# Reading a nanobody interface, swap by swap

The starting design is a 118-residue nanobody that sits across a helix and several strands of its target, an iron-sulfur cluster assembly accessory protein from a Gammaproteobacteria bacterium. Every structure and effect described here is computed, and none is measured.

Target sequence: MLTITADAAAFIRQSAEQGNAQGLSLRVAAQRKESGEIEYAIGFDEATDDDIEFKTADVKVIVSPVYADLLQNCVMDYAEITPGERRIIFMNPNDPAYVPPTNVSGDVPQK

Starting nanobody: EVQLVESGGGLVQAGGSLRLSCAASGSISSISARRWYRQAPGKQRELVASISFSGSTKYVDSVKGRFTISRDNAENTLYLQMNSLKPEDTAVYYCWDSPMGSILGTYWGQGTQVTVSS

Modelled complex:
Amino acid sequence: MLTITADAAAFIRQSAEQGNAQGLSLRVAAQRKESGEIEYAIGFDEATDDDIEFKTADVKVIVSPVYADLLQNCVMDYAEITPGERRIIFMNPNDPAYVPPTNVSGDVPQK
Amino acid sequence: EVQLVESGGGLVQAGGSLRLSCAASGSISSISARRWYRQAPGKQRELVASISFSGSTKYVDSVKGRFTISRDNAENTLYLQMNSLKPEDTAVYYCWDSPMGSILGTYWGQGTQVTVSS
């Protein structure tokens, strides 16, 4: 199951309020590239009958069953990539580009 | 920051057609809903049409069969084809967008006036 940190959830709710997207769900999509790495996309969307719908950190989330396995045990965070720049990142054990943290603060966050 | 610019509005006789366009600066997430809204004088802004990630469309009952929403992701453009226009369709039309980028956001355009004369 995909989970969302408190920082990411706050950013998502703020974005929804600023954009008048309250009532929409956060769509999270994933696709495995030819390299074996996972490409992610996010946006506010309406659920369809085929979507898997759930709530995490008080955010309504939708994913397609086609790629839901790629997001198993994935954590979505909102983190500083460079000084002064934060973005949504995915800490995903299913992604070969992901290096789990071991007490290191200098790692470059994965997409 | 994303800027949305609507175009294609104008004055048209009842029964006529218009095609609205909404150009966006920057990348547009193909996994997000995109929408057209309208606001007539003295009324609340209302949803006209929506297109989801899966390509599903929804329309307010008053425009079903007359209006068609579509999108061109390569050109970052949202369209509304409006046929069989009625005086009741007179309003300012706004596009609504949820662009993908380094921030997750949703935005409104400045609006384009559509006036349908009887």

Numbering is sequential along each chain and follows no antibody scheme. In CDR3, L104 nestles among target F11, I12, S15, I42 and F44, while S98 hydrogen-bonds to the target backbone at F44. CDR1 lies along target I42 to D45, and nanobody R35 and K58 form salt bridges with target E46. Each round starts from the best design so far, the parent sequence.

## Round 1

What happens when S102Y and T106N enter CDR3?

Prediction: The variant is predicted to bind about as well, and the parent sequence stays. Position 102 finds no lasting partner as serine or tyrosine. N106 loses the threonine's contact with target G19, at no evident net cost.

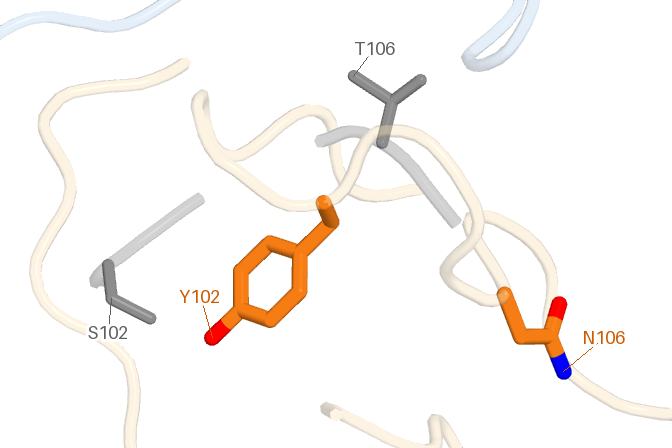
T106N and S102Y, with old side chains gray and new ones orange; target residues, blue in other close-ups, are too distant to appear. These views use one predicted model apiece and draw its polar contacts as dashes; the description keeps to bonds found in a majority of the models.

## Round 2

How do M100L, S102Q and T106V fare together?

Prediction: They are predicted to stabilize the complex, and all three are kept. Where M100 only grazes target I42, L100 rests against target R27, A41 and I42, which nanobody I31 gives up. V106 adds target F44 to its contact with G19, Q102 brushes the target, and nanobody R34 gains a salt bridge with target D45. Better nonpolar packing may explain the gain, but no swap can be singled out.

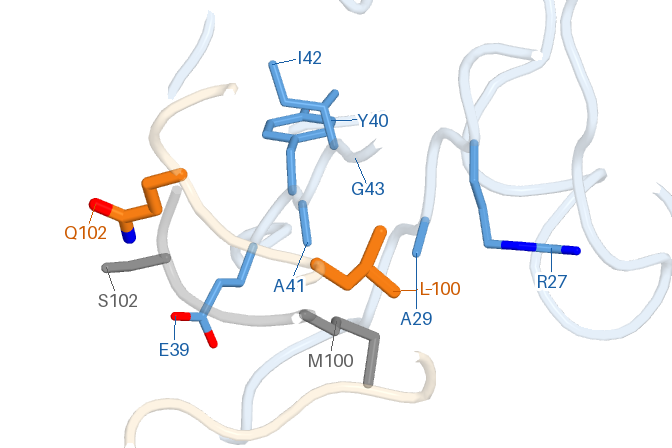
M100L and S102Q near target R27, E39, Y40, A41 and I42.

## Round 3

What follows from P99V with L104A?

Prediction: The pair is predicted to bind worse and is dropped. L104 touches seven positions around target F11, I42 and F44, whereas alanine reaches only F11. V99 loses the proline's faint contacts, the nanobody shifts, and its S98 loses the hydrogen bond to target F44. An underfilled hydrophobic pocket is a likely cause, though removing proline may also loosen the loop.

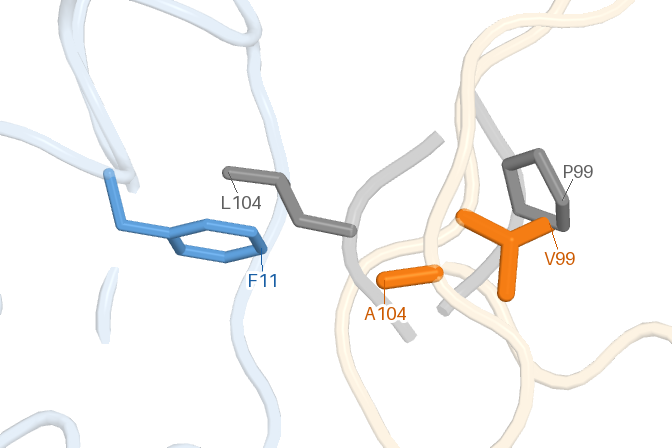
L104A and P99V with target F11.

## Round 4

What does R35Y do in CDR1?

Prediction: The predicted effect is strongly negative, so arginine stays. R35 leans on target L24 and pairs with target E46. Tyrosine offers bulk without positive charge, which suggests that the salt bridge matters. The variant has no reliable modelled placement, so its contacts are unknown.

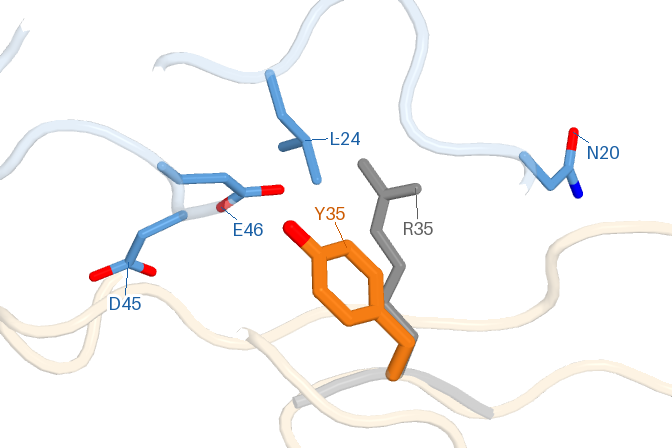
R35Y overlaid on the parent complex, near target N20, L24, D45 and E46.

## Round 5

How does the complex respond to F53N, S54Y and L100R?

Prediction: The trio is predicted to destabilize it greatly and is discarded. In the parent sequence, F53 and S54 only skim target D45 and T48, while L100 lies against target R27, A41 and I42. Arginine at 100 might repel target R27, but with three swaps and no trustworthy docked structure, that is conjecture.

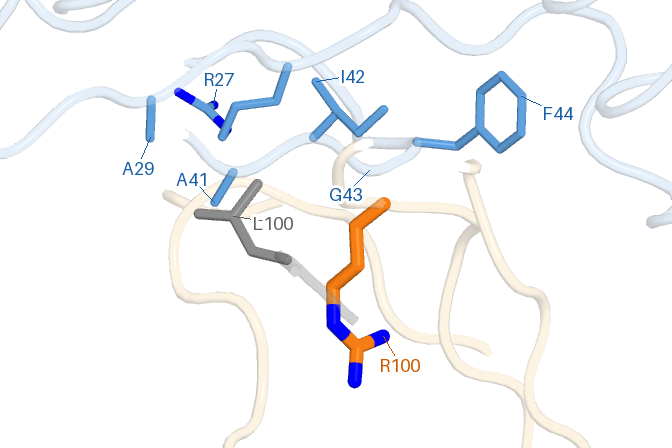
L100R overlaid on the parent complex, near target R27, A41 and I42.

## Round 6

What if G101N gives this CDR3 position a side chain?

Prediction: The predicted effect is neutral, and glycine stays. Either residue makes a backbone-to-backbone hydrogen bond with target I42, a bond that needs no side chain. Elsewhere, nanobody R34 loses its salt bridge while A33 and K58 gain packing against the target.

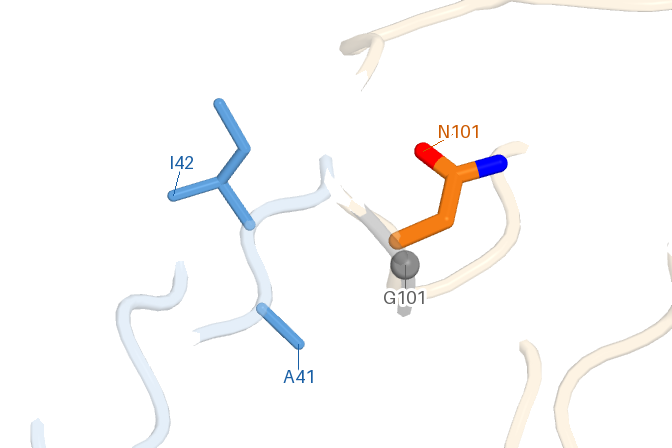
G101N beside target A41 and I42.

## Round 7

And what about F53M with G101E?

Prediction: This variant is predicted to bind worse and is set aside. M53 gains contact with target R27 and D45, but E101 trades the backbone bond to target I42 for contact with target I88, and the nanobody moves. Losing that strand pairing may outweigh the gains, although the two swaps cannot be separated.

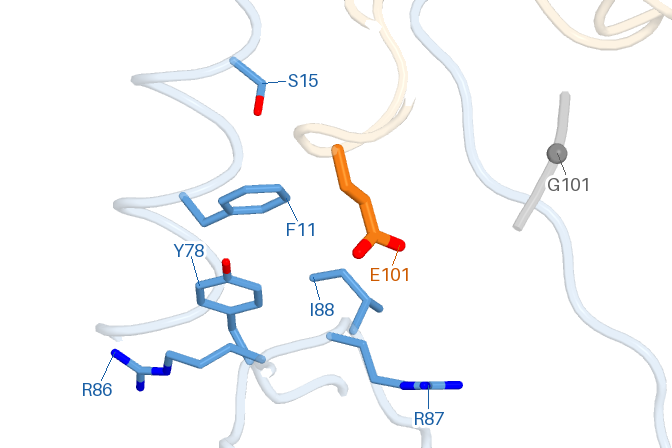
G101E with target F11, S15, Y78 and R86 to I88.

## Round 8

Where does S98V lead?

Prediction: It is predicted to destabilize the complex, so serine remains. Valine touches target G19 and F44 but lacks the hydroxyl that bonds to the F44 backbone. The nanobody shifts, and its L100 leaves target R27 and A41. Extra nonpolar contact seems a poor substitute for a well-placed hydrogen bond.

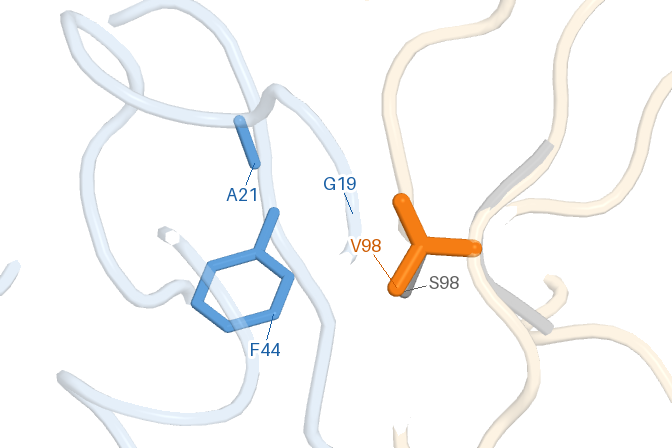
S98V among target G19, A21 and F44.

## Round 9

What do two aromatic rings, L100F and L104F, bring?

Prediction: The variant is predicted to bind far worse, and neither swap is kept. Both leucines already fit against the target strand around I42, and with phenylalanines no dependable binding arrangement emerges. Rigid rings may be too bulky at one site or both.

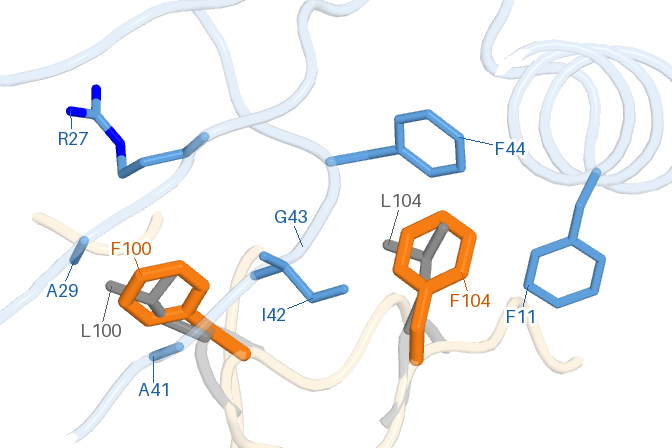
L104F and L100F with target F11, R27, A41, I42 and F44.

## Round 10

What happens when L100M restores the starting residue?

Prediction: The predicted effect is positive, and methionine joins the parent sequence. It keeps the leucine's contacts with target R27, A41 and I42 and adds G43. Its flexible, unbranched chain may follow the strand more closely.

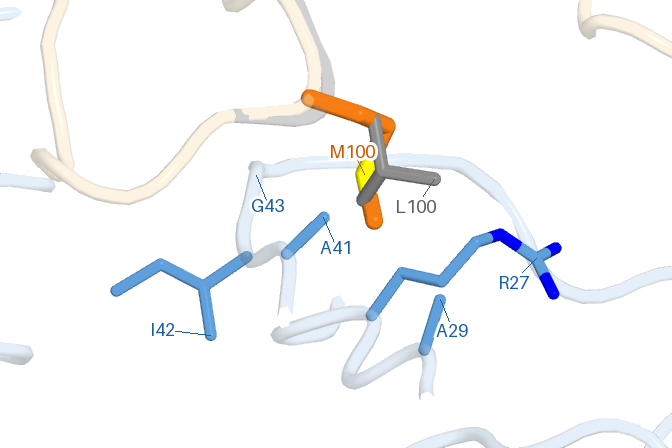
L100M against target R27, A41, I42 and G43.

## Round 11

How do R34N and S54V change the picture?

Prediction: The pair is predicted to bind better and is carried forward. N34 gives up the arginine's salt bridge with target D45 and hydrogen bond to the F44 backbone. V54 settles against target T48, which serine scarcely reaches. That packing may help, but the contacts do not explain a net gain after such losses.

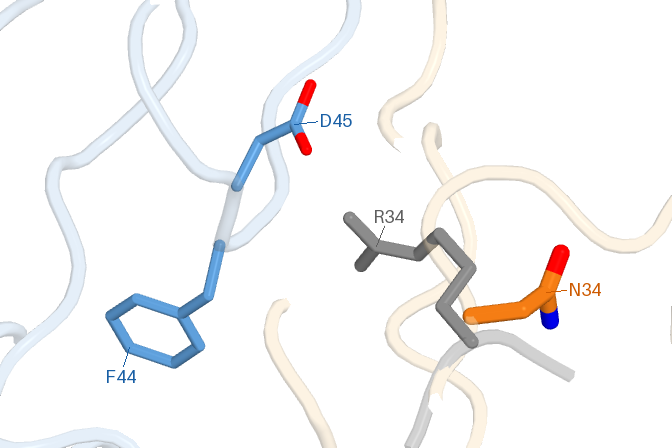
R34N beside target F44 and D45.

## Round 12

What is the effect of S98R?

Prediction: It is predicted to destabilize the complex severely and is rejected. Serine sits against target F44 and bonds to its backbone, whereas the arginine variant cannot be placed with confidence. A long, charged side chain probably cannot reproduce that close fit.

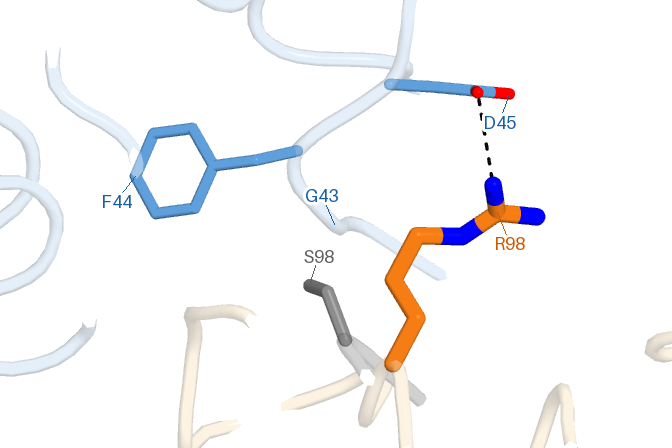
S98R near target G43, F44 and D45.

## Round 13

What comes of combining R35I, S50D and L104V?

Prediction: The predicted effect is strongly negative, leaving the parent sequence unchanged. No convincing complex emerges, so only the old contacts offer clues. R35 and S50 both engage target E46; the swaps remove a positive charge and put a negative one in place of a hydrogen-bond partner. Valine may also underfill the pocket around target F11 and F44. Any of these could contribute.

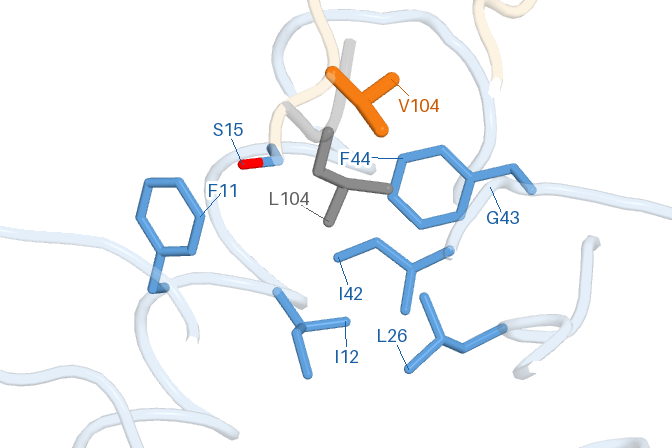
L104V overlaid on the parent complex, among target F11, I12, L26, I42 and F44.

## Round 14

How does L104D fare on its own?

Prediction: It is predicted to bind far worse, so leucine stays. Aspartate loses the whole pocket and merely grazes target G19. The nanobody shifts, bringing its I103 against target S15 and I42. The two side chains are similar in shape, so the cost of burying a charge is the likely reason.

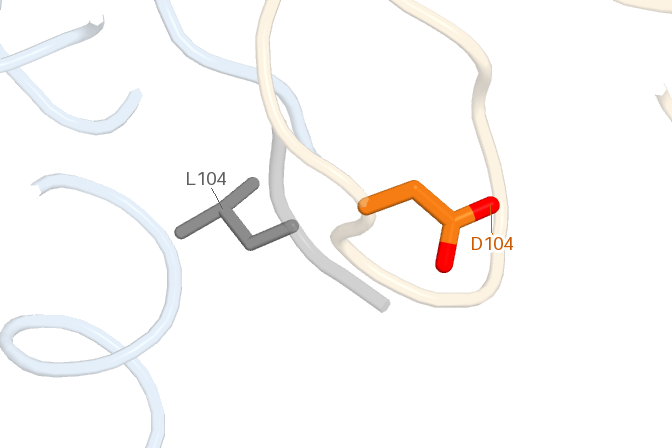
L104D, with no target residue near enough to be drawn.

## Round 15

What does M100L do in the present parent sequence?

Prediction: Predicted binding is about unchanged, and methionine is retained. Leucine holds target R27, A41 and I42 but loses G43. Given round 10, methionine's advantage seems modest or dependent on the surrounding sequence.

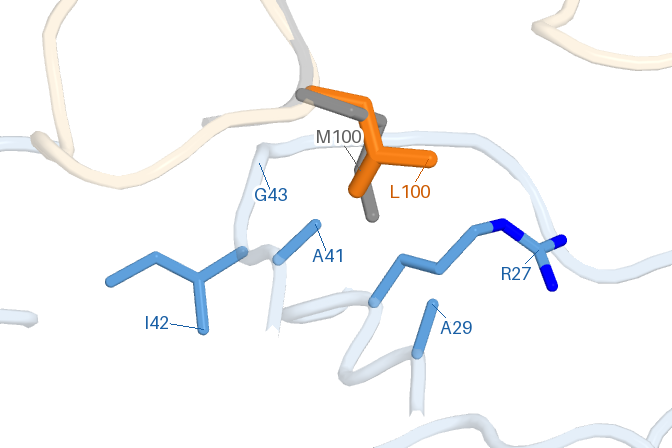
M100L against target R27, A41, I42 and G43.

## Round 16

What results from S52G, F53Y and S98Y?

Prediction: Together they are predicted to destabilize the complex greatly, and none is kept. G52 loses a faint touch on target T48, and Y53 loses target R27. Y98 reaches target S15, G19 and A21, bonding to the backbone of S15 instead of F44. The nanobody moves, and its M100 leaves target R27 and A41. This fits a preference for serine at 98, though the CDR2 swaps may contribute.

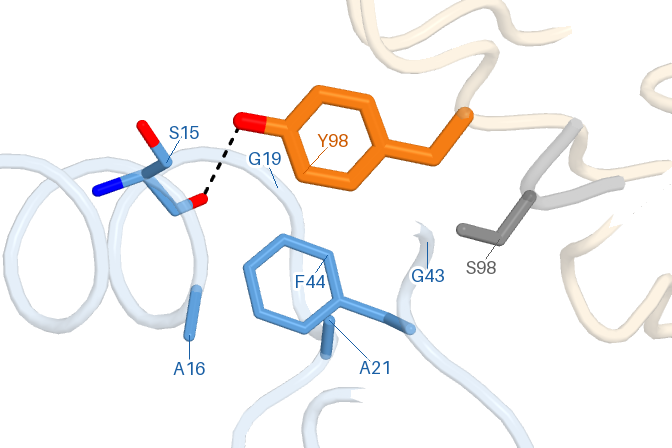
S98Y among target S15, G19, A21 and F44.

## The resulting design

The best design comes from round 11 and is predicted to bind far better than the start, with moderate confidence in its modelled interface. It carries R34N, S54V, S102Q and T106V, with position 100 back at methionine.

Final nanobody: EVQLVESGGGLVQAGGSLRLSCAASGSISSISANRWYRQAPGKQRELVASISFVGSTKYVDSVKGRFTISRDNAENTLYLQMNSLKPEDTAVYYCWDSPMGQILGVYWGQGTQVTVSS

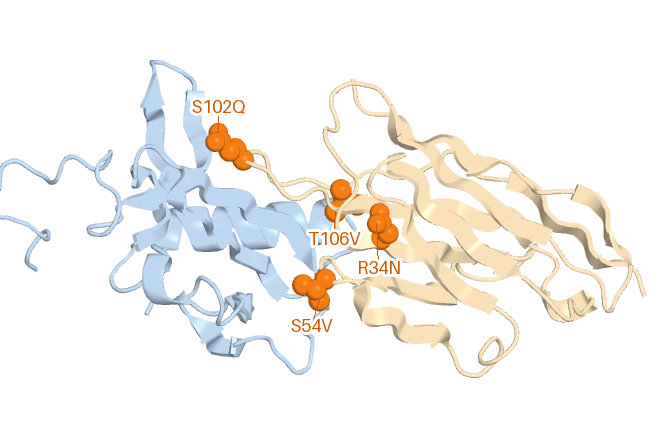
The whole final complex, with the target pale blue, the nanobody pale orange and side chains that differ from the start as orange spheres.

## What does this target want from a binder?

The predictions favor a CDR3 fitted closely to the target strand from A41 to F44. Nanobody position 104 prefers leucine for the hydrophobic pocket between that strand and the helix, and position 100 accepts methionine or leucine. Serine at 98 and the backbone at 101 supply hydrogen bonds to the strand. Valines at 106 and 54 add packing, though neither is tested alone.

Around target E46, the predictions favor keeping nanobody R35 and K58 for their positive charge and S50 for its hydroxyl. They argue against a charge at 104, larger residues at 98 and uncharged replacements at 35. Shrinking or enlarging 104, or placing arginine or an aromatic ring at 100, also looks unfavorable, although that evidence comes only from combined swaps.